The target is a cupin domain protein from Eubacteriales: MNAENLSVFPAGKPNDAYAEYFTGQSYLAMLSTEQVVIGNVTFEPGCRNHWHIHHADKGGGQILLVTAGRGYYQEWGKEARELKPGDAVAIPAGVKHWHGAAPDSWFQHLAVEVPGEYCRNEWCEPVTGEDYDKLG

The starting binder is a nanobody (VHH): QVQLQESGGGLVQAGGSLRLSCAASGFTNFIARIGWYRQAPGKEREFVAAIPILGGLNYADSVKGRFTISRDNAKNTVYLQMNSLKPEDTAVYYCAAIVDGDRRWDRYWGQGTQVTVSS

Predicted complex (target, then binder):
């Protein structure tokens, strides 16, 4: 399996625009840039974003719609949740979290930007290999 | 041909405010991320604030609560409202954009605008 054929959605190009917030290689294709912003984000095995928080005064956050592969979502202080195609995750504003591919699998999801007031991101520390490698 | 033109810099007393503008032109593709960096004399260029297409606004810790980045899509212009300015904010401020390219994302820089904060 490779990035270009994981689902019906295009994987796009190497995610240079956000690379500093990811460990490993990801890909980004913008599917909608009007009304509601939607991207298709693809993660190579082992690739994950850093811990981060979506801040907003009202609304905000992000919805993940898993389209391919296997990955994880974890909120700070909680156990990681395994994700597979068809799963949906509603990430509220204010919640510190990360998500990305499982160590042995590609992972792809749509990222739906939830409209809000004064939305801003706080990027925090990387997810360490020591913690990440414990996931299957 | 993508061009970024900054304006709005100047001399201001500590505690004052300035509003920087970055006019973007020549974009045929969407802008994945646009924002501001700054470089003080003798220091490396550092991130200030950005508006990514995906996700919310990003701010450096040193400017949170004092600076506000915003965008006027009709004018294709990005603003940096700088309040409660400190002498440490003295720098050349650069607009930067990451734009959809052929095989990769392309990064563009403006020429910069000087901000000087006197005590």
């Amino acid at each position: 399996m490779n990035a270009e054929n994981l689902s019906v959605f295009p994987a796009g190009k190497p995610n240079d625009a956000y690379a500093e917030y990811f460990t490993g290689q990801s890909y980004l294709a913008m599917l909608s840039t009007e009304q509601v912003v939607i991207g298709n984000v693809t993660f190579e095995p082992g690739c994950r974003n850093h811990w981060h928080i979506h801040h907003a005064d009202k609304g905000g956050g992000q919805i993940l719609l898993v389209t391919a592969g296997r990955g994880y979502y974890q909120e700070w202080g909680k156990e990681a949740r395994e994700l597979k195609p068809g799963d949906a995750v509603a990430i509220p504003a204010g919640v510190k979290h990360w998500h990305g591919a499982a160590p042995d699998s590609w992972f792809q999801h749509l990222a739906v930007e939830v409209p809000g007031e004064y939305c801003r991101n706080e990027w925090c520390e990387p997810v360490t290999g020591e913690d990440y490698d414990k996931l299957g | 041909q993508v061009q970024l033109q900054e304006s709005g810099g100047g001399l201001v007393q500590a505690g004052g405010s300035l509003r920087l503008s970055c006019a973007a032109s020549g974009f045929t593709n969407f802008i994945a991320r646009i924002g501001w960096y700054r470089q003080a004399p003798g220091k490396e260029r550092e991130f200030v604030a950005a508006i990514p297409i995906l996700g919310g606004l990003n701010y450096a810790d040193s400017v949170k609560g004092r600076f506000t980045i915003s965008r006027d899509n009709a004018k294709n212009t990005v603003y940096l409202q700088m309040n409660s300015l400190k002498p440490e904010d003295t720098a050349v401020y650069y607009c930067a954009a990451i734009v959809d390219g052929d095989r990769r994302w392309d990064r563009y820089w403006g020429q910069g605008t000087q901000v000087t904060v006197s005590s």

The site combines a target loop running from Lys13 to Tyr21 with strands bearing Leu28, Met30, Glu113 and Asn121. The binder's CDR3 meets the loop, while CDR1 and CDR2 reach both loop and strands. Numbering is sequential along each chain and follows no antibody scheme. All structures and outcomes here are computed, not measured. Each mutant is made from and compared with the incumbent, the best design so far.

Should glutamate in place of Asp102 make the binder worse than the starting design? No, predicted binding is about the same. Either acid at this CDR3 position only grazes target Lys13, so the extra length adds no contact. The starting design remains the incumbent.

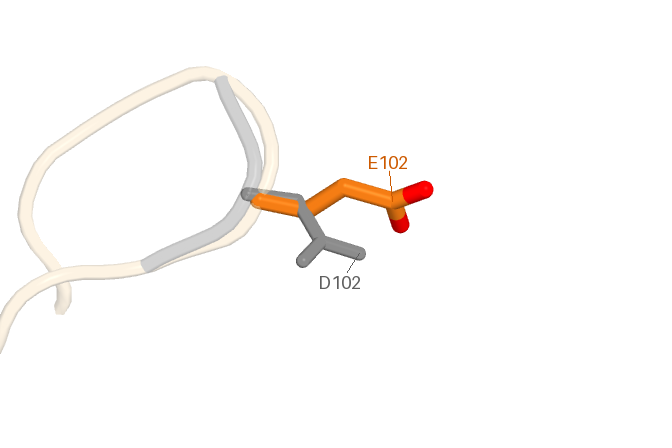
Glutamate (orange) in place of binder Asp102 (gray), with no target residue, blue in these close-ups, near enough to be drawn. The close-ups each come from a single predicted structure, whose polar contacts are dashed; only those that persist from model to model count as bonds in the text.

What does phenylalanine in place of Ile98 do to affinity? It leaves predicted affinity essentially unchanged. The CDR3 isoleucine rests against target Ala17. The ring reaches target Asp16 as well, but binder Trp105 loses its contact with target Lys13, and the two effects may cancel. Ile98 stays.

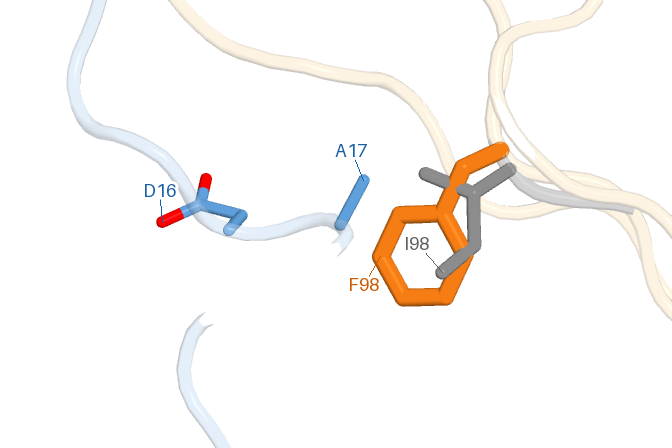
Phenylalanine in place of binder Ile98, beside target Asp16 and Ala17.

What is the expected outcome of alanine in place of Gly55? Binding is likely impaired. The backbone of this CDR2 glycine hydrogen-bonds to target Glu113, whereas the mutant cannot be placed reliably on the target. A methyl group may crowd the site or disfavor a backbone shape open to glycine. The incumbent stands.

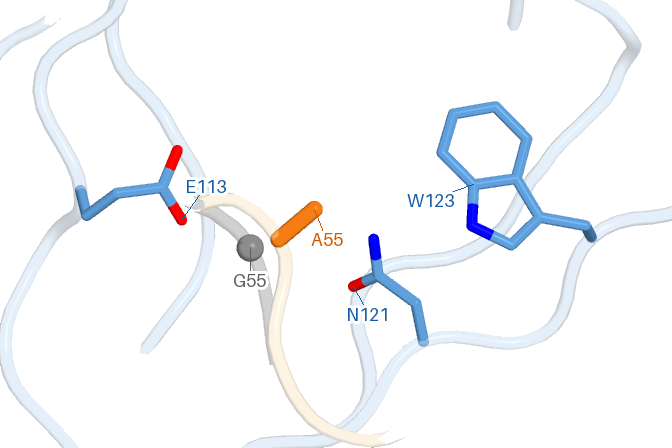
Alanine in place of binder Gly55, near target Glu113, Asn121 and Trp123.

Which way does affinity move with tyrosine in place of Asp102? It is predicted to stay put. Like the aspartate, the ring scarcely reaches target Lys13. An acid and an aromatic serve about equally here, which suggests a peripheral position, and Asp102 is retained.

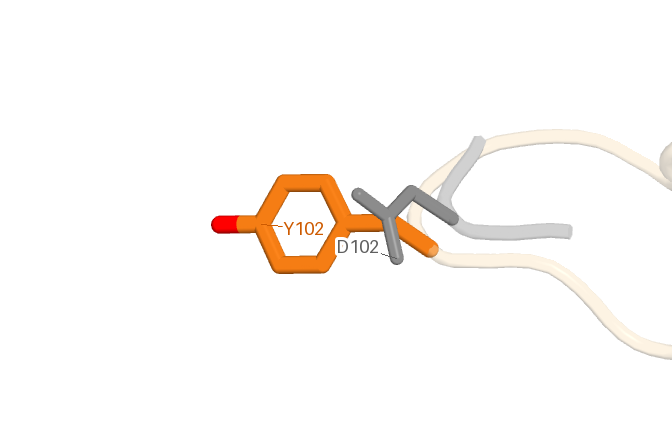
Tyrosine in place of binder Asp102, with no target residue close enough to show.

Should the mutant with isoleucine in place of Arg33 bind worse than the incumbent? No, it is predicted to bind better. This CDR1 position gives up a salt bridge with target Glu20 and instead packs against target Ala17 and Tyr18. Binder Asn58 also gains a hydrogen bond to target Trp123. In this setting, those contacts may be worth more than an ion pair that competes with water. The mutant becomes the incumbent.

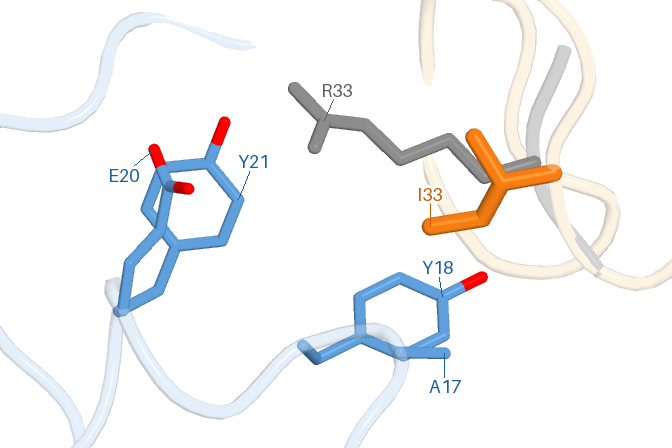
Isoleucine in place of binder Arg33, with target Ala17, Tyr18, Glu20 and Tyr21.

What do valine in place of Pro52 and isoleucine in place of Gly56 do to affinity? Together they lower it in the prediction. In the incumbent's CDR2, Pro52 lies against target Tyr18 and the Gly56 backbone hydrogen-bonds to target Asn121. The mutant has no dependable modelled arrangement. Two β-branched residues might distort the loop, but neither can be blamed alone, and neither is kept.

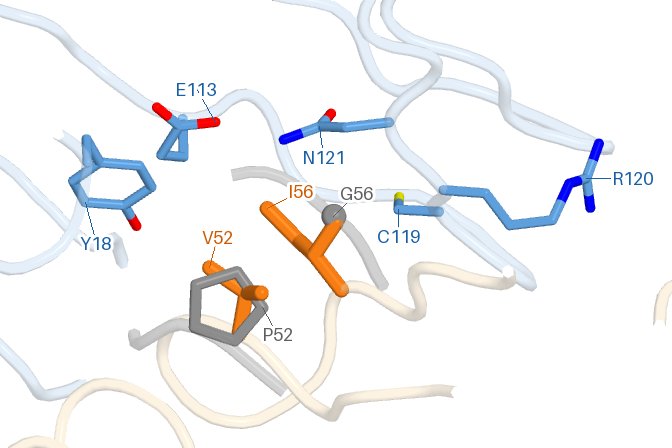
Valine in place of binder Pro52 and isoleucine in place of Gly56, near target Tyr18, Glu113 and Asn121.

How is binding expected to fare with phenylalanine in place of Pro52? It is likely improved. Where proline touches only target Tyr18, phenylalanine also reaches Tyr21, and a broad aromatic ring plausibly suits this pair of tyrosines. The rest of CDR2 adjusts: Leu54 picks up packing against target Tyr18 and Val37, and Gly55 forms a backbone hydrogen bond with target Asn121. Binder Gly56 and Asn58 lose their respective bonds to target Asn121 and Trp123. Phe52 joins Ile33 in the incumbent.

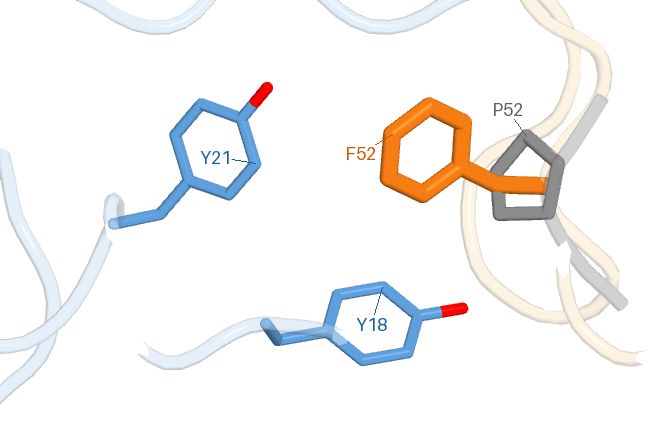
Phenylalanine in place of binder Pro52, beside target Tyr18 and Tyr21.

In which direction does affinity go with aspartate in place of both Gly55 and Leu57? Downward, by prediction. Both positions keep their backbone hydrogen bonds. Binder Asp55 adds a hydrogen bond to target Gln62 and packing against Asn121, but brings its negative charge close to target Glu113. Binder Asp57 still meets target Arg120 but lacks the leucine's contact with Tyr118. Elsewhere, binder Leu54 leaves target Leu28, and binder Asn58 loses a hydrogen bond to target Tyr21. Repulsion and lost packing could both contribute, and the pair is dropped.

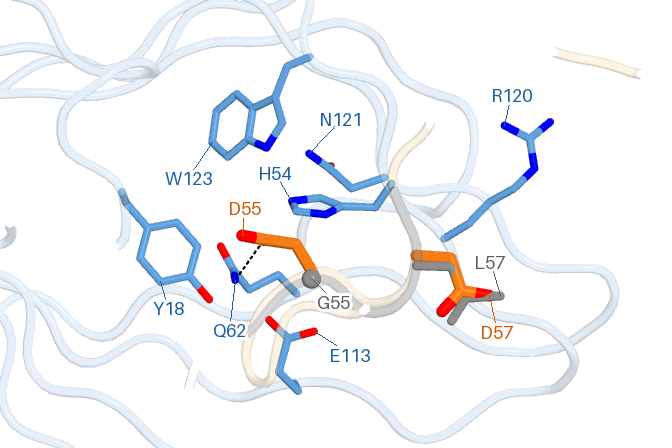
Aspartates in place of binder Gly55 and Leu57, among target residues including Gln62, Glu113, Arg120 and Asn121.

Should glutamate in place of Gly56, together with proline in place of Ile98, weaken binding? Yes, predicted binding is far worse. In the incumbent, Gly56 brushes target Cys119 and Arg120, and Ile98 rests on target Ala17. No trustworthy complex emerges for the mutant. Glutamate might crowd the target strand, or proline might bend the base of CDR3, but the effects cannot be separated. The incumbent stands.

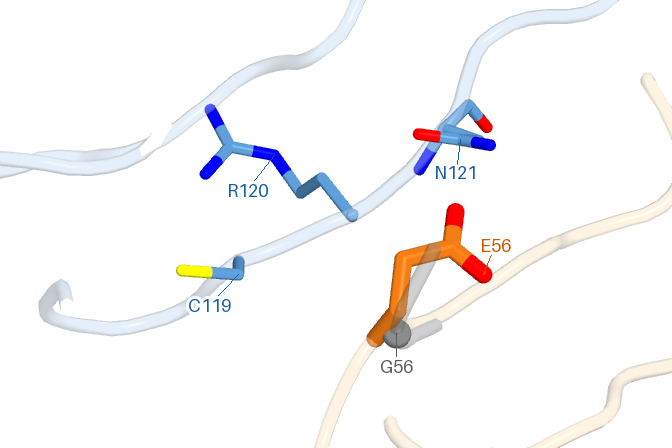
Glutamate in place of binder Gly56, laid onto the incumbent's pose near target Cys119, Arg120 and Asn121.

What does aspartate in place of Asn58 do to affinity? It lowers the computed affinity. The CDR2 asparagine hydrogen-bonds to target Tyr21, while aspartate makes only glancing contact with target Tyr21 and Asn121. The two side chains are similar in shape, so the likely costs are the lost bond and a charge with no partner. Asn58 stays.

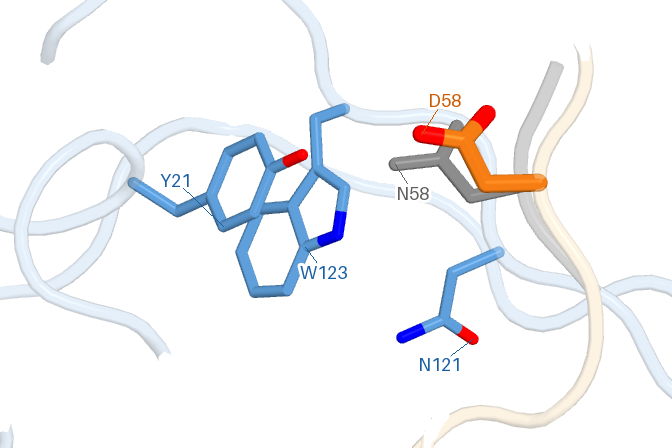
Aspartate in place of binder Asn58, with target Tyr21, Asn121 and Trp123.

What outcome is expected from leucine in place of Ile53? Binding is likely comparable. Either isomer at this CDR2 position sits against target Met30, Thr33 and Val37. Binder Leu54 loses contact with target Leu28 at no evident cost, and the incumbent is unchanged.

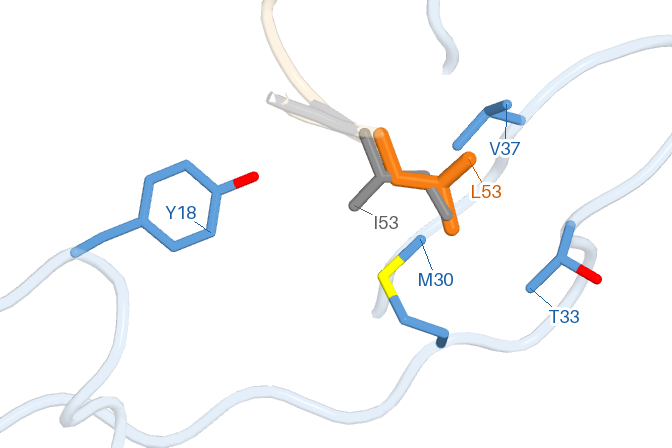
Leucine in place of binder Ile53, near target Tyr18, Met30, Thr33 and Val37.

Which way does affinity move with phenylalanine in place of Ile53? The prediction moves downward. The ring meets the same target residues as isoleucine, while binder Asn58 switches its hydrogen bond from target Tyr21 to Trp123. These contacts do not clearly explain the loss, though the patch may fit a smaller aliphatic group better than a rigid ring. Ile53 is retained.

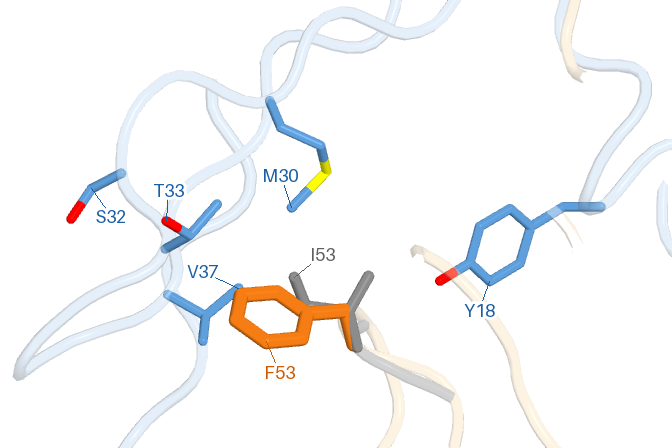
Phenylalanine in place of binder Ile53, near target Met30, Ser32, Thr33 and Val37.

Should lysine in place of Arg103 give a weaker binder? No, it is expected to bind about as well. The CDR3 arginine skims target Lys13, and lysine is similarly loose against target Lys13 and Pro14. With the charge conserved and little contact at stake, the incumbent holds.

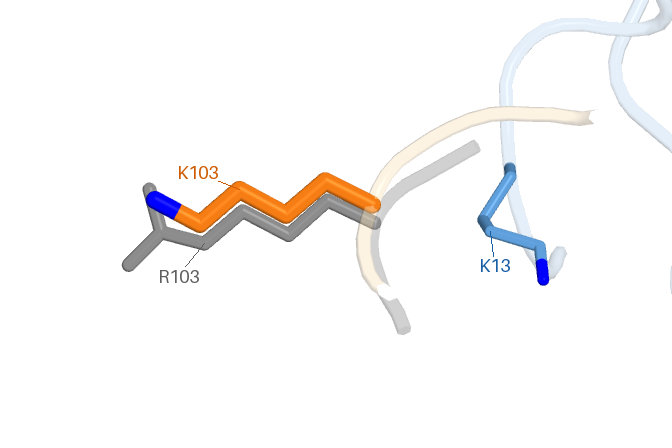
Lysine in place of binder Arg103, beside target Lys13.

What does arginine in place of both Gly56 and Tyr59 do to affinity? It lowers predicted affinity sharply. Both original residues make only faint contact, Gly56 with target Cys119 and Arg120 and Tyr59 with target Tyr118, and the mutant's placement is too uncertain to read. Bulk and positive charge near target Arg120 may be unwelcome, but losing the binder's tyrosine could matter too. Neither substitution is kept.

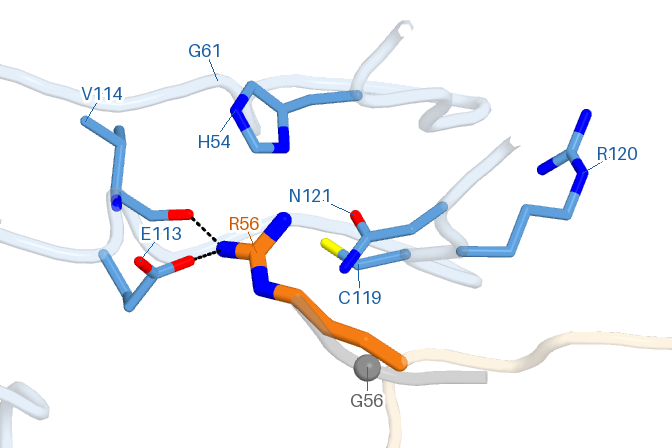
Arginine in place of binder Gly56, among target residues including Glu113, Cys119, Arg120 and Asn121.

What is the expected result of arginine in place of Ile33 with valine in place of Asn58? Binding is likely improved. Binder Arg33 keeps the isoleucine's packing against target Ala17, hydrogen-bonds to that residue's backbone and restores the salt bridge with target Glu20. Binder Val58 trades the hydrogen bond to target Tyr21 for packing against Asn121 and Trp123, whose indole plausibly suits a nonpolar neighbor. Binder Leu54 loses touch with target Leu28.

Isoleucine outranks arginine when the binder has Pro52 and Asn58, so either valine drives this gain or arginine does better in its new surroundings, and the pair cannot tell us which. Both pass into the incumbent.

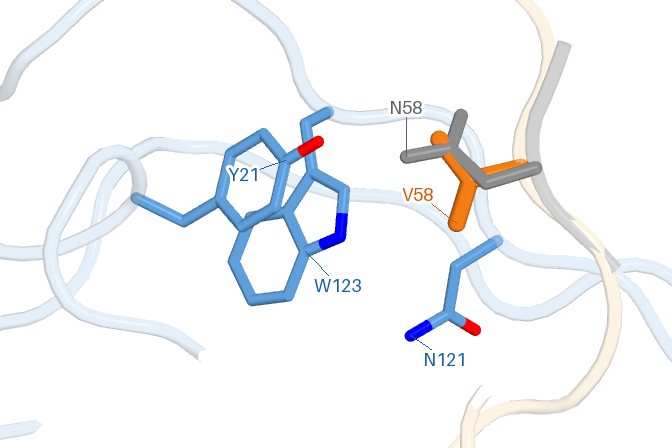
Valine in place of binder Asn58, with target Tyr21, Asn121 and Trp123.

Where does affinity go with isoleucine in place of Leu54? It stays about level in the prediction. Isoleucine preserves the backbone hydrogen bond to target Tyr18 and the packing against Met30 and Glu113, but no longer packs against target Tyr18 or Val37. The remaining contacts appear sufficient, though with no gain Leu54 stays.

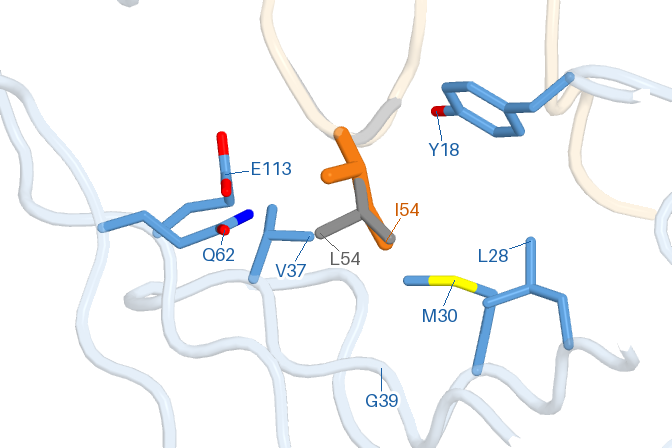
Isoleucine in place of binder Leu54, among target residues including Tyr18, Met30, Val37 and Glu113.

The best design of the series has phenylalanine in place of Pro52 and valine in place of Asn58, with Arg33 as at the start. It is predicted to bind far better than the starting design, through a confidently modelled interface.

Its sequence is: QVQLQESGGGLVQAGGSLRLSCAASGFTNFIARIGWYRQAPGKEREFVAAIFILGGLVYADSVKGRFTISRDNAKNTVYLQMNSLKPEDTAVYYCAAIVDGDRRWDRYWGQGTQVTVSS

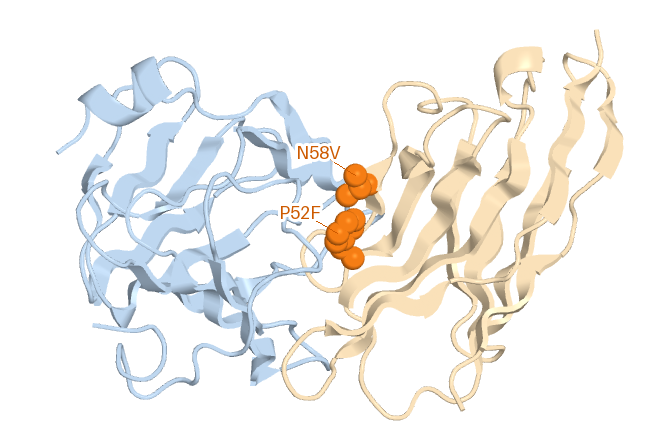
The whole final complex, with the target pale blue, the binder pale orange and the side chains that differ from the start as orange spheres.

The predictions favor a binder whose CDR2 pairs backbone to backbone with the target, through Gly55 and Leu57 to target Asn121 and Cys119, and surrounds that pairing with nonpolar side chains. They favor an aromatic ring at binder position 52 for target Tyr18 and Tyr21, and isoleucine or leucine at 53 and 54 for the patch around target Met30. Valine at 58, against target Trp123, is favored in combination with arginine at 33, which reaches target Glu20. In CDR3, Asp100 and Arg104 form salt bridges with target Lys13 and Asp16, and Trp105 lies against the same loop, although no mutant tests these residues. The substitutions tried singly at binder positions 98, 102 and 103 make little difference.

The predictions argue against phenylalanine at binder position 53, aspartate at 58 and even a small side chain at 55. Gly56 is also safest left alone, with the caution that every mutant replacing it carries a second substitution.